The target is a DUF4158 domain-containing protein from Mycobacteriales.

Target sequence: MRELDQDELIDRWTLIGKEPELVATKRGAAKIGFALMLRFYTEKGRFPRGRSEIHDDAVEYVARQIGVDRTEIAFYDLPAAQARLTEPRSARRWAFVSAASPTPRL

Starting binder sequence: QYISEESVEQMAAELREEFKNESPKIQEKVDNYIEHMFDQYMIFQFRLEQNPSEKLAEYATEQIRGSFEAFKEKIRKLIN

Folding the sequences together gives this model.
């Protein structure tokens, strides 16, 4: 498993905007697991298929960032995600341009 | 129909009911998946609040429902 360089860690694994506030609602294993899922999803447009898709350097970086011991990740089970289409780029462009998109309903 | 907090709660209840008589190890796997499912829902809600999108809502619905069905099948195979 190769080490991630510092630029990659900063670019992909830093909580930005309102993300720190969302992550702060959780504690311990749930906090680090959620943070990793949030950043992975933001960068990849899907959730990880398992723990092996997340480099140990990323876990360490996120753990330090949110103030949780990196060993807590062992207690967060990352179930396999189905193979899915990447989040559509055009959907994001549509949402940016169109305020009429249905927001309150998931 | 798009995935909602109520539908995720119903999915969680369905999982707990289906596997209620299984070993503690199986029930732990179910509980961990339920937490993961709610985490996914929270991330999708966060993204939709930032940038409302019917296509993102459709994608989120497919992802969570698809993952739910895949998890059920995985556990059914593990039991058998």
């Amino acid at each position: 498993m190769r080490e991630l360089d510092q630029d990659e860690l900063i670019d992909r694994w830093t909580l930005i905007g309102k993300e720190p506030e969302l992550v702060a609602t959780k504690r311990g294993a749930a906090k680090i697991g959620f943070a990793l899922m949030l950043r992975f999803y933001t960068e990849k447009g899907r959730f990880p298929r398992g723990r092996s898709e997340i480099h140990d350097d990323a876990v360490e970086y996120v753990a330090r960032q949110i103030g949780v011991d990196r060993t807590e990740i062992a207690f967060y089970d990352l179930p396999a995600a189905q193979a899915r289409l990447t989040e559509p780029r055009s959907a994001r462009r549509w949402a940016f341009v169109s305020a009429a998109s249905p927001t309150p309903r998931l | 129909q798009y995935i909602s907090e109520e539908s995720v709660e119903q999915m969680a209840a369905e999982l707990r009911e289906e596997f209620k008589n299984e070993s503690p190890k199986i029930q732990e796997k179910v509980d961990n998946y339920i937490e993961h499912m709610f985490d996914q829902y929270m991330i999708f809600q966060f993204r939709l609040e930032q940038n409302p999108s019917e296509k993102l809502a459709e994608y989120a619905t497919e992802q969570i429902r698809g993952s739910f069905e895949a998890f059920k099948e995985k556990i059914r195979k593990l039991i058998n």

All structures and binding effects described here are computed predictions, not measurements.

## Round 1

The binder takes two replacements, D to E at position 39 and L to I at position 56. D39, in helix 2, forms a salt bridge with target K26, hydrogen-bonds to Y76 and rests on F34. L56, in helix 3, only grazes the target. The variant is a poorer predicted binder and is dropped. It has no reliable pose, and neither replacement can be singled out.

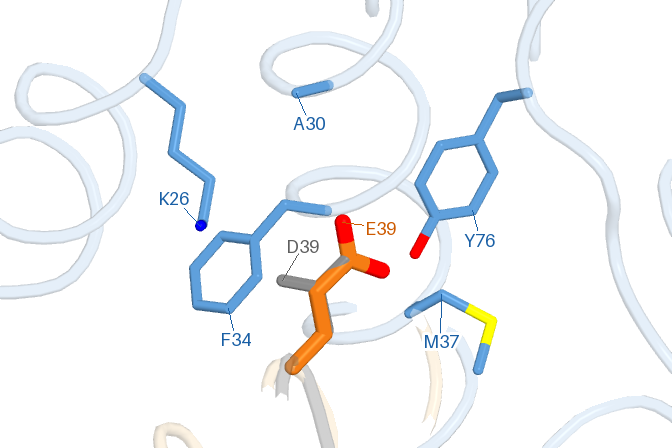
D to E at 39, overlaid on the earlier pose, with the old side chain gray, the new one orange and target K26, F34 and Y76 blue. Here and below, any dashes link polar atoms that lie close in one sampled model; the discussion ignores those that don't recur across predictions.

## Round 2

The replacement is K to E at position 55 in helix 3, where lysine hydrogen-bonds to target S90. Predicted affinity is higher, and this becomes the parent sequence. E55 keeps the bond and adds contact with target P88, while binder Y59 gains L85. A closer fit to this target loop may explain the gain.

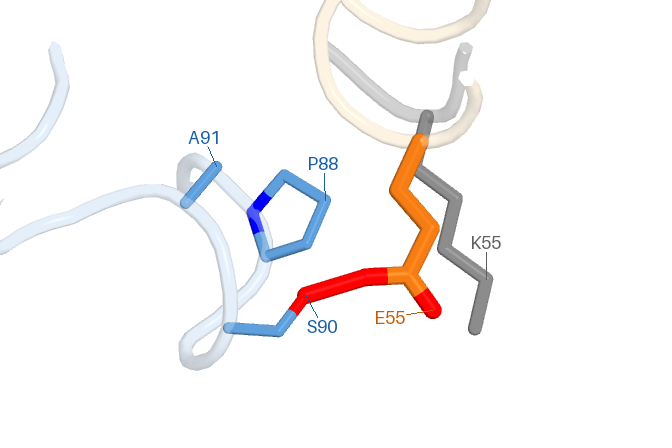
K to E at 55, with target P88, S90 and A91.

## Round 3

Next comes R to E at position 47 in helix 2. The arginine lies against target Y41 and W94, pairs with E87 and hydrogen-bonds to the A91 backbone. The modelled interface deteriorates sharply, so R47 stays. No dependable pose emerges; a shorter, acidic side chain probably sacrifices packing and repels E87.

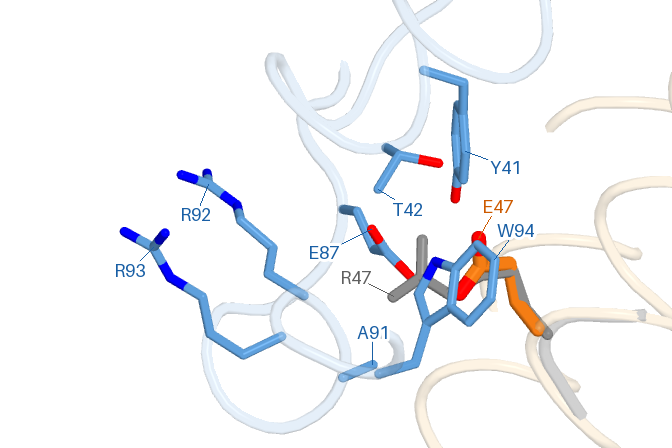
R to E at 47, overlaid on the earlier pose, with target Y41, E87 and W94.

## Round 4

This round tests I to F at position 43, where helix 2 meets a hydrophobic patch of target F34, M37, L38, Y41 and F47. The variant is far inferior by the score and is discarded. It cannot be placed with confidence, perhaps because the ring does not fit the space that isoleucine fills.

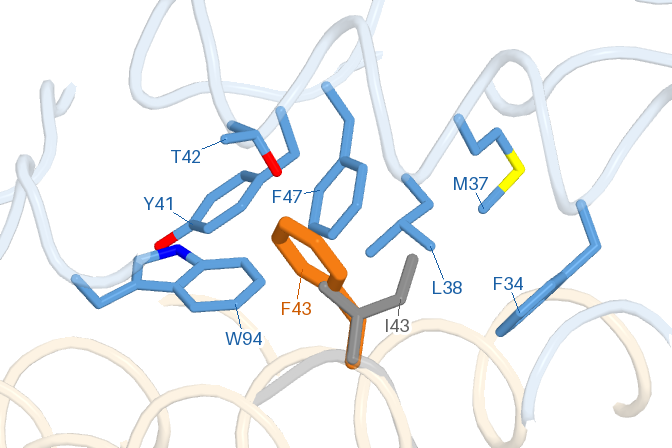
I to F at 43, overlaid on the earlier pose, with target F34, L38 and Y41.

## Round 5

The replacement is H to V at position 36 in helix 2, which touches target M37 and P79. The modelled interaction gets stronger, and V36 is carried forward. Valine keeps both contacts and adds Y76. The pose shifts, bringing binder Q40 against M37 and binder F46 against L38. A compact nonpolar group likely lets the helix settle better.

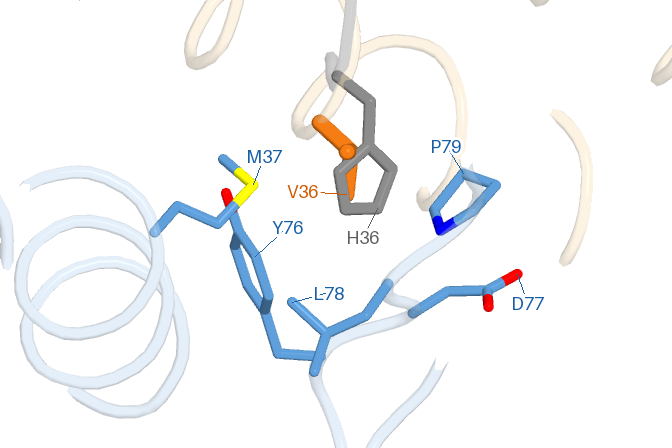
H to V at 36, with target M37, Y76 and P79.

## Round 6

Three replacements come together: I to L at position 43, N to V at position 51 and E to T at position 55. I43 sits in the hydrophobic patch, loop residue N51 touches target W94, and E55 hydrogen-bonds to S90. Predicted affinity is much lower, and none is kept. V51 adds target A95, T55 trades the S90 bond for P88 contact, and L43 loses Y41. A poorer fit at 43 is plausible but not isolated.

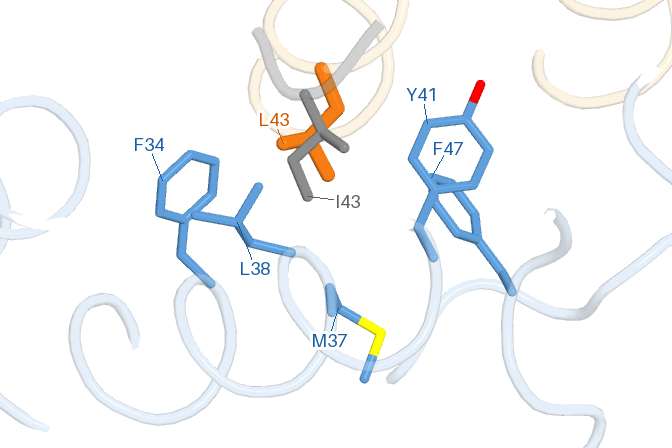
I to L at 43, with target F34, L38 and Y41.

## Round 7

This variant has D to L at position 39 and E to Q at position 58. D39 bonds to target K26 and Y76, whereas E58 in helix 3 has no lasting contact. It is a much poorer predicted binder and is set aside. In a shifted pose, L39 touches target F34 and M37, and Q58 remains free. Losing the aspartate's polar bonds is the likelier cause.

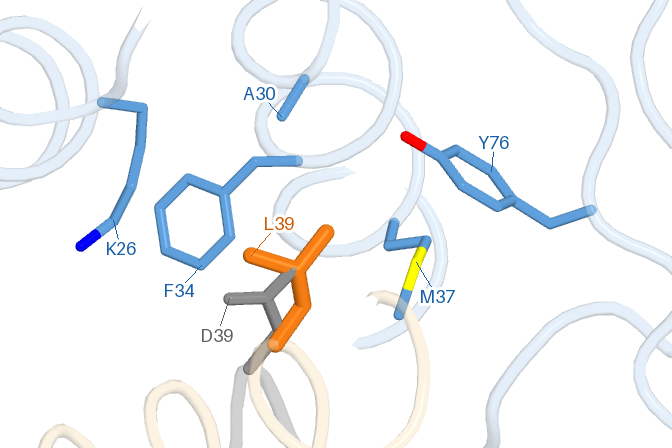
D to L at 39, with target K26, F34 and Y76.

## Round 8

R to E at position 47 is tried on the current parent sequence, where the arginine rests on target Y41 and W94. The modelled interaction gets much weaker, and the parent sequence stands. The binder adopts a different pose, with E47 only brushing target F47 and A81 to A83. Arginine's packing may help hold the binder in place.

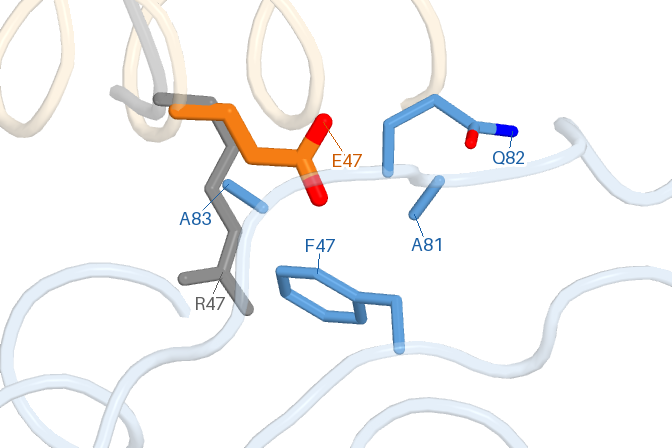
R to E at 47, with the old binder overlaid on the new pose, beside target F47 and Q82.

## Round 9

The replacements are Y to H at position 41, I to D at position 43 and E to D at position 58. Of these binder residues, only I43 steadily touches the target, at the hydrophobic patch. The modelled interface deteriorates severely, and all three are dropped. No pose is trustworthy. Burying a charge at 43 is probably costly, though the other replacements may contribute.

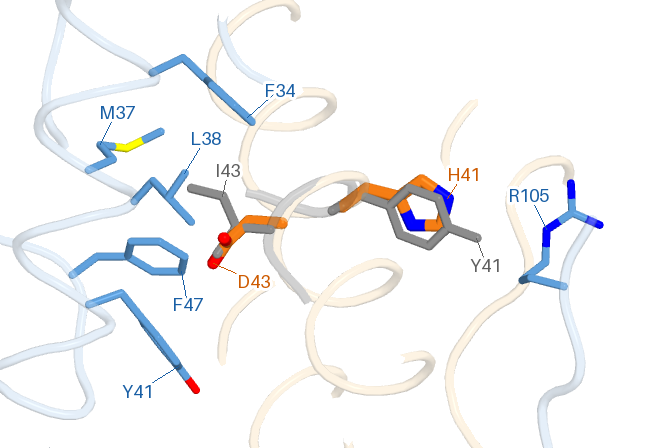
I to D at 43 and Y to H at 41, overlaid on the earlier pose, with target F34, L38 and F47.

## Round 10

D to I at position 39 is tested alone, at the residue bonded to target K26 and Y76. The variant is inferior by the score, so D39 remains. The pose shifts, I39 lies against target F34 and M37, and binder M42 loses L22. Nonpolar contact apparently cannot make up for the salt bridge and hydrogen bond.

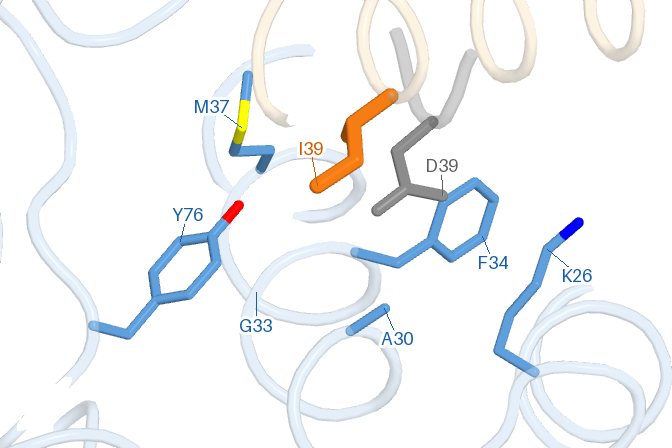
D to I at 39, with target K26, M37 and Y76.

## Round 11

The replacement is I to M at position 43, amid target F34, M37, L38, Y41 and F47. Predicted affinity is far lower, and isoleucine is retained. The variant finds no convincing pose. Since methionine is also hydrophobic, the patch seems to need isoleucine's particular branched shape.

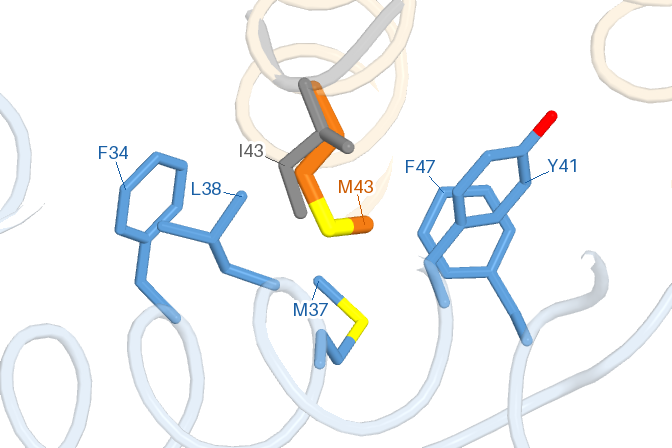
I to M at 43, overlaid on the earlier pose, with target F34, M37 and L38.

## Round 12

This round pairs Q to M at position 40 with E to T at position 55. Q40, in helix 2, touches target M37 and F47, and E55 hydrogen-bonds to S90. The modelled interface improves, and both enter the parent sequence. M40 adds target P79, while T55 has no steady partner. As the pose shifts, binder R47 pairs with target E19 but nears the like-charged R39, and binder L56 meets G45. Methionine plausibly suits its nonpolar surroundings, although the two effects cannot be separated.

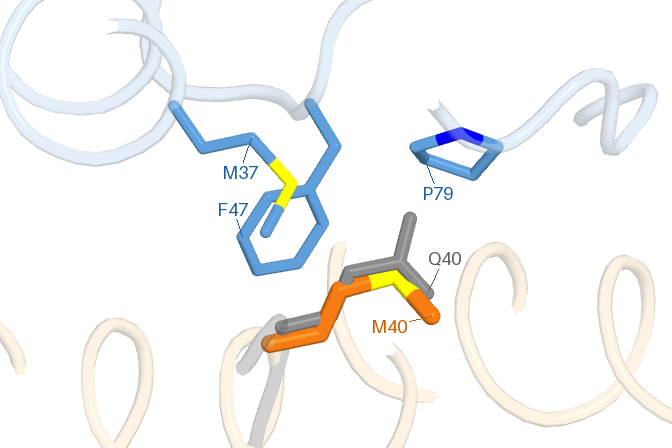
Q to M at 40, with target M37, F47 and P79.

## Round 13

The replacement is Y to R at position 33 in helix 2, which now makes no stable contact. Predicted affinity is essentially unchanged, and the parent sequence stays. R33 forms a salt bridge with target D77, while binder E62 loses L85. If the bridge is exposed to water, it may be worth little.

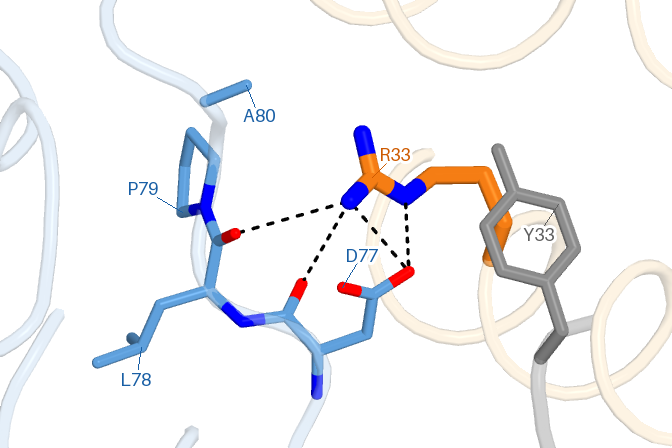
Y to R at 33, with target D77, L78 and P79.

## Round 14

The replacements are N to G at position 32, Y to R at position 33 and S to T at position 67. N32 and Y33 have no steady partners, and S67 in helix 3 just skims target P79. The variant is a better predicted binder, and all three are carried forward. G32 makes no steady contact. R33 pairs with target D77 and hydrogen-bonds to the D77 and L78 backbone, while T67 sits against P79. Because R33 alone made little difference, the gain probably needs one or both companions.

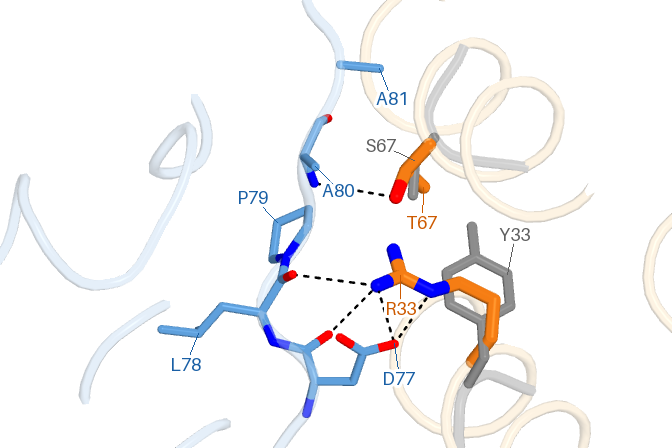
Y to R at 33 and S to T at 67, with target D77, L78 and P79.

## Round 15

Next is E to R at position 54, a helix 3 residue without a regular target partner. The variant is about equal by the score and is not adopted. R54 also stays free, which likely explains why reversing the charge matters little.

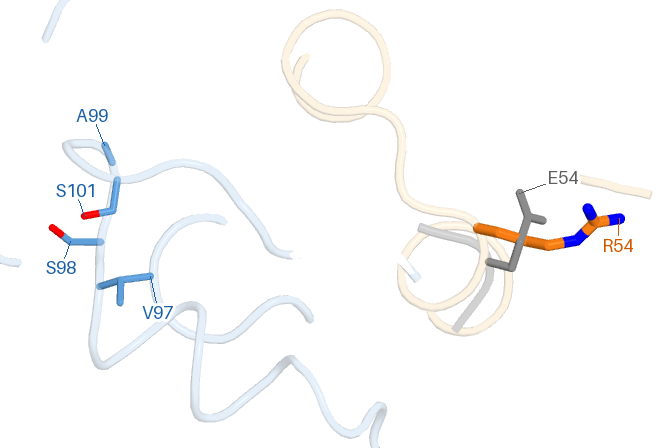
E to R at 54, with target V97, S98 and A99.

## Round 16

The replacement is S to D at position 53, in the loop before helix 3 and without lasting target contact. The modelled interaction holds level, and S53 stays. D53 finds no partner either, so its charge seems to contribute little.

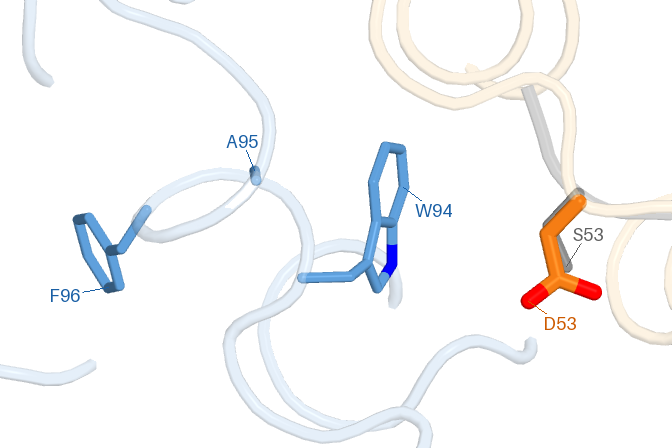
S to D at 53, with target W94, A95 and F96.

## Round 17

This round tests Q to I at position 63 in helix 3. Q63 lies against target R46 and F47 and hydrogen-bonds to the F47 backbone. The modelled interaction gets weaker, so Q63 is kept. I63 touches target F47 and L85 but cannot make that bond. The pose shifts, and binder Y59 and R33 lose their hydrogen bonds to R49 and L78, respectively. Glutamine's amide likely helps position the helix.

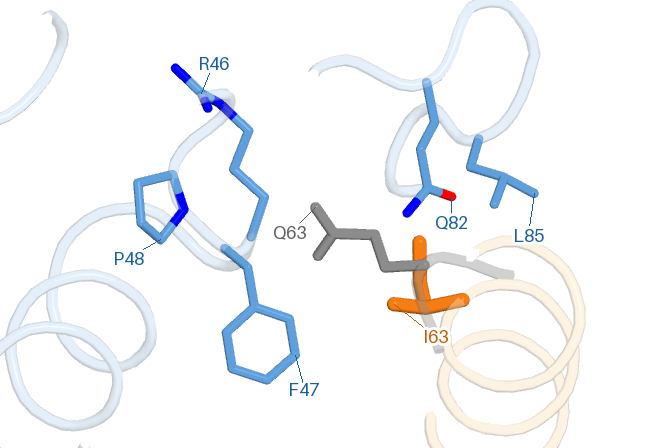
Q to I at 63, with target R46, F47 and L85.

## Round 18

The replacement is Y to T at position 2, near the binder's N terminus and with no steady target contact. Predicted affinity stays about the same, and the parent sequence is unaltered. T2 likewise stays out of the interface.

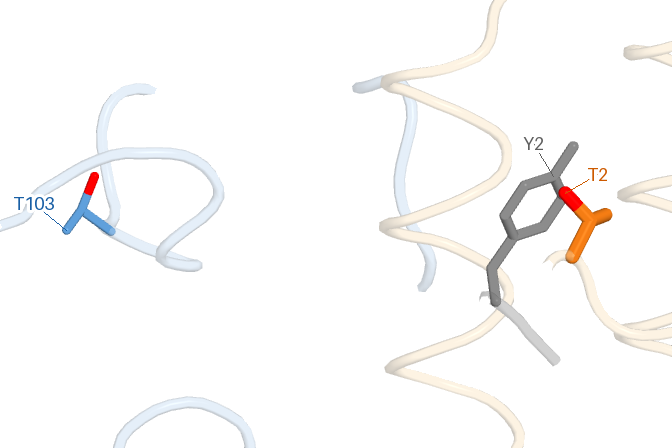
Y to T at 2, with target T103.

## Round 19

The replacement is R to Y at position 47. R47 pairs with target E19, lies near R39, rests on Y41 and T42, and hydrogen-bonds to T42. The variant is a poorer predicted binder and is not kept. Tyrosine preserves the packing and hydrogen bond but loses the salt bridge, which apparently outweighs any relief from repulsion by R39.

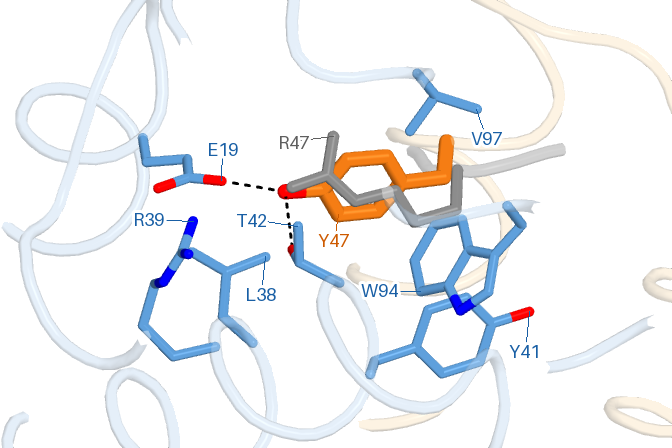
R to Y at 47, with target E19, Y41 and T42.

## Resulting design

The best design comes from round 14. It differs from the start by G32, R33, V36, M40, T55 and T67, and is a far better predicted binder, with a confidently modelled interface.

Final sequence: QYISEESVEQMAAELREEFKNESPKIQEKVDGRIEVMFDMYMIFQFRLEQNPSETLAEYATEQIRGTFEAFKEKIRKLIN

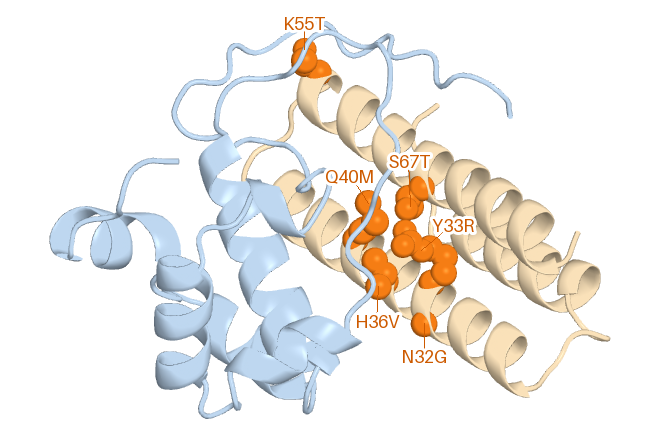
The final complex, with the target pale blue, the binder pale orange and side chains that differ from the start as orange spheres.

## What the target wants

The predictions favor a hydrophobic face on helix 2, centered on I43 against target F34, M37, L38, Y41 and F47. Small, nonpolar V36 and flexible M40 extend this face toward target P79. Binder M42 and F46, which were never varied, cover the side around target L22.

Around this core, the predictions favor particular polar groups: aspartate at 39 for target K26 and Y76, arginine at 47 for E19 and T42, and glutamine at 63 for the F47 backbone. Binder Y59, also unvaried, bonds to target R49. R33 and T67 engage the target's D77 to P79 loop, though their predicted benefit appears only in combination with each other and G32.

The models argue against reshaping or charging position 43, placing an acid at 47, or trading the polar bonds at 39 and 63 for hydrophobic contact. Positions 2, 53 and 54 tolerate the replacements tried but offer no predicted gain.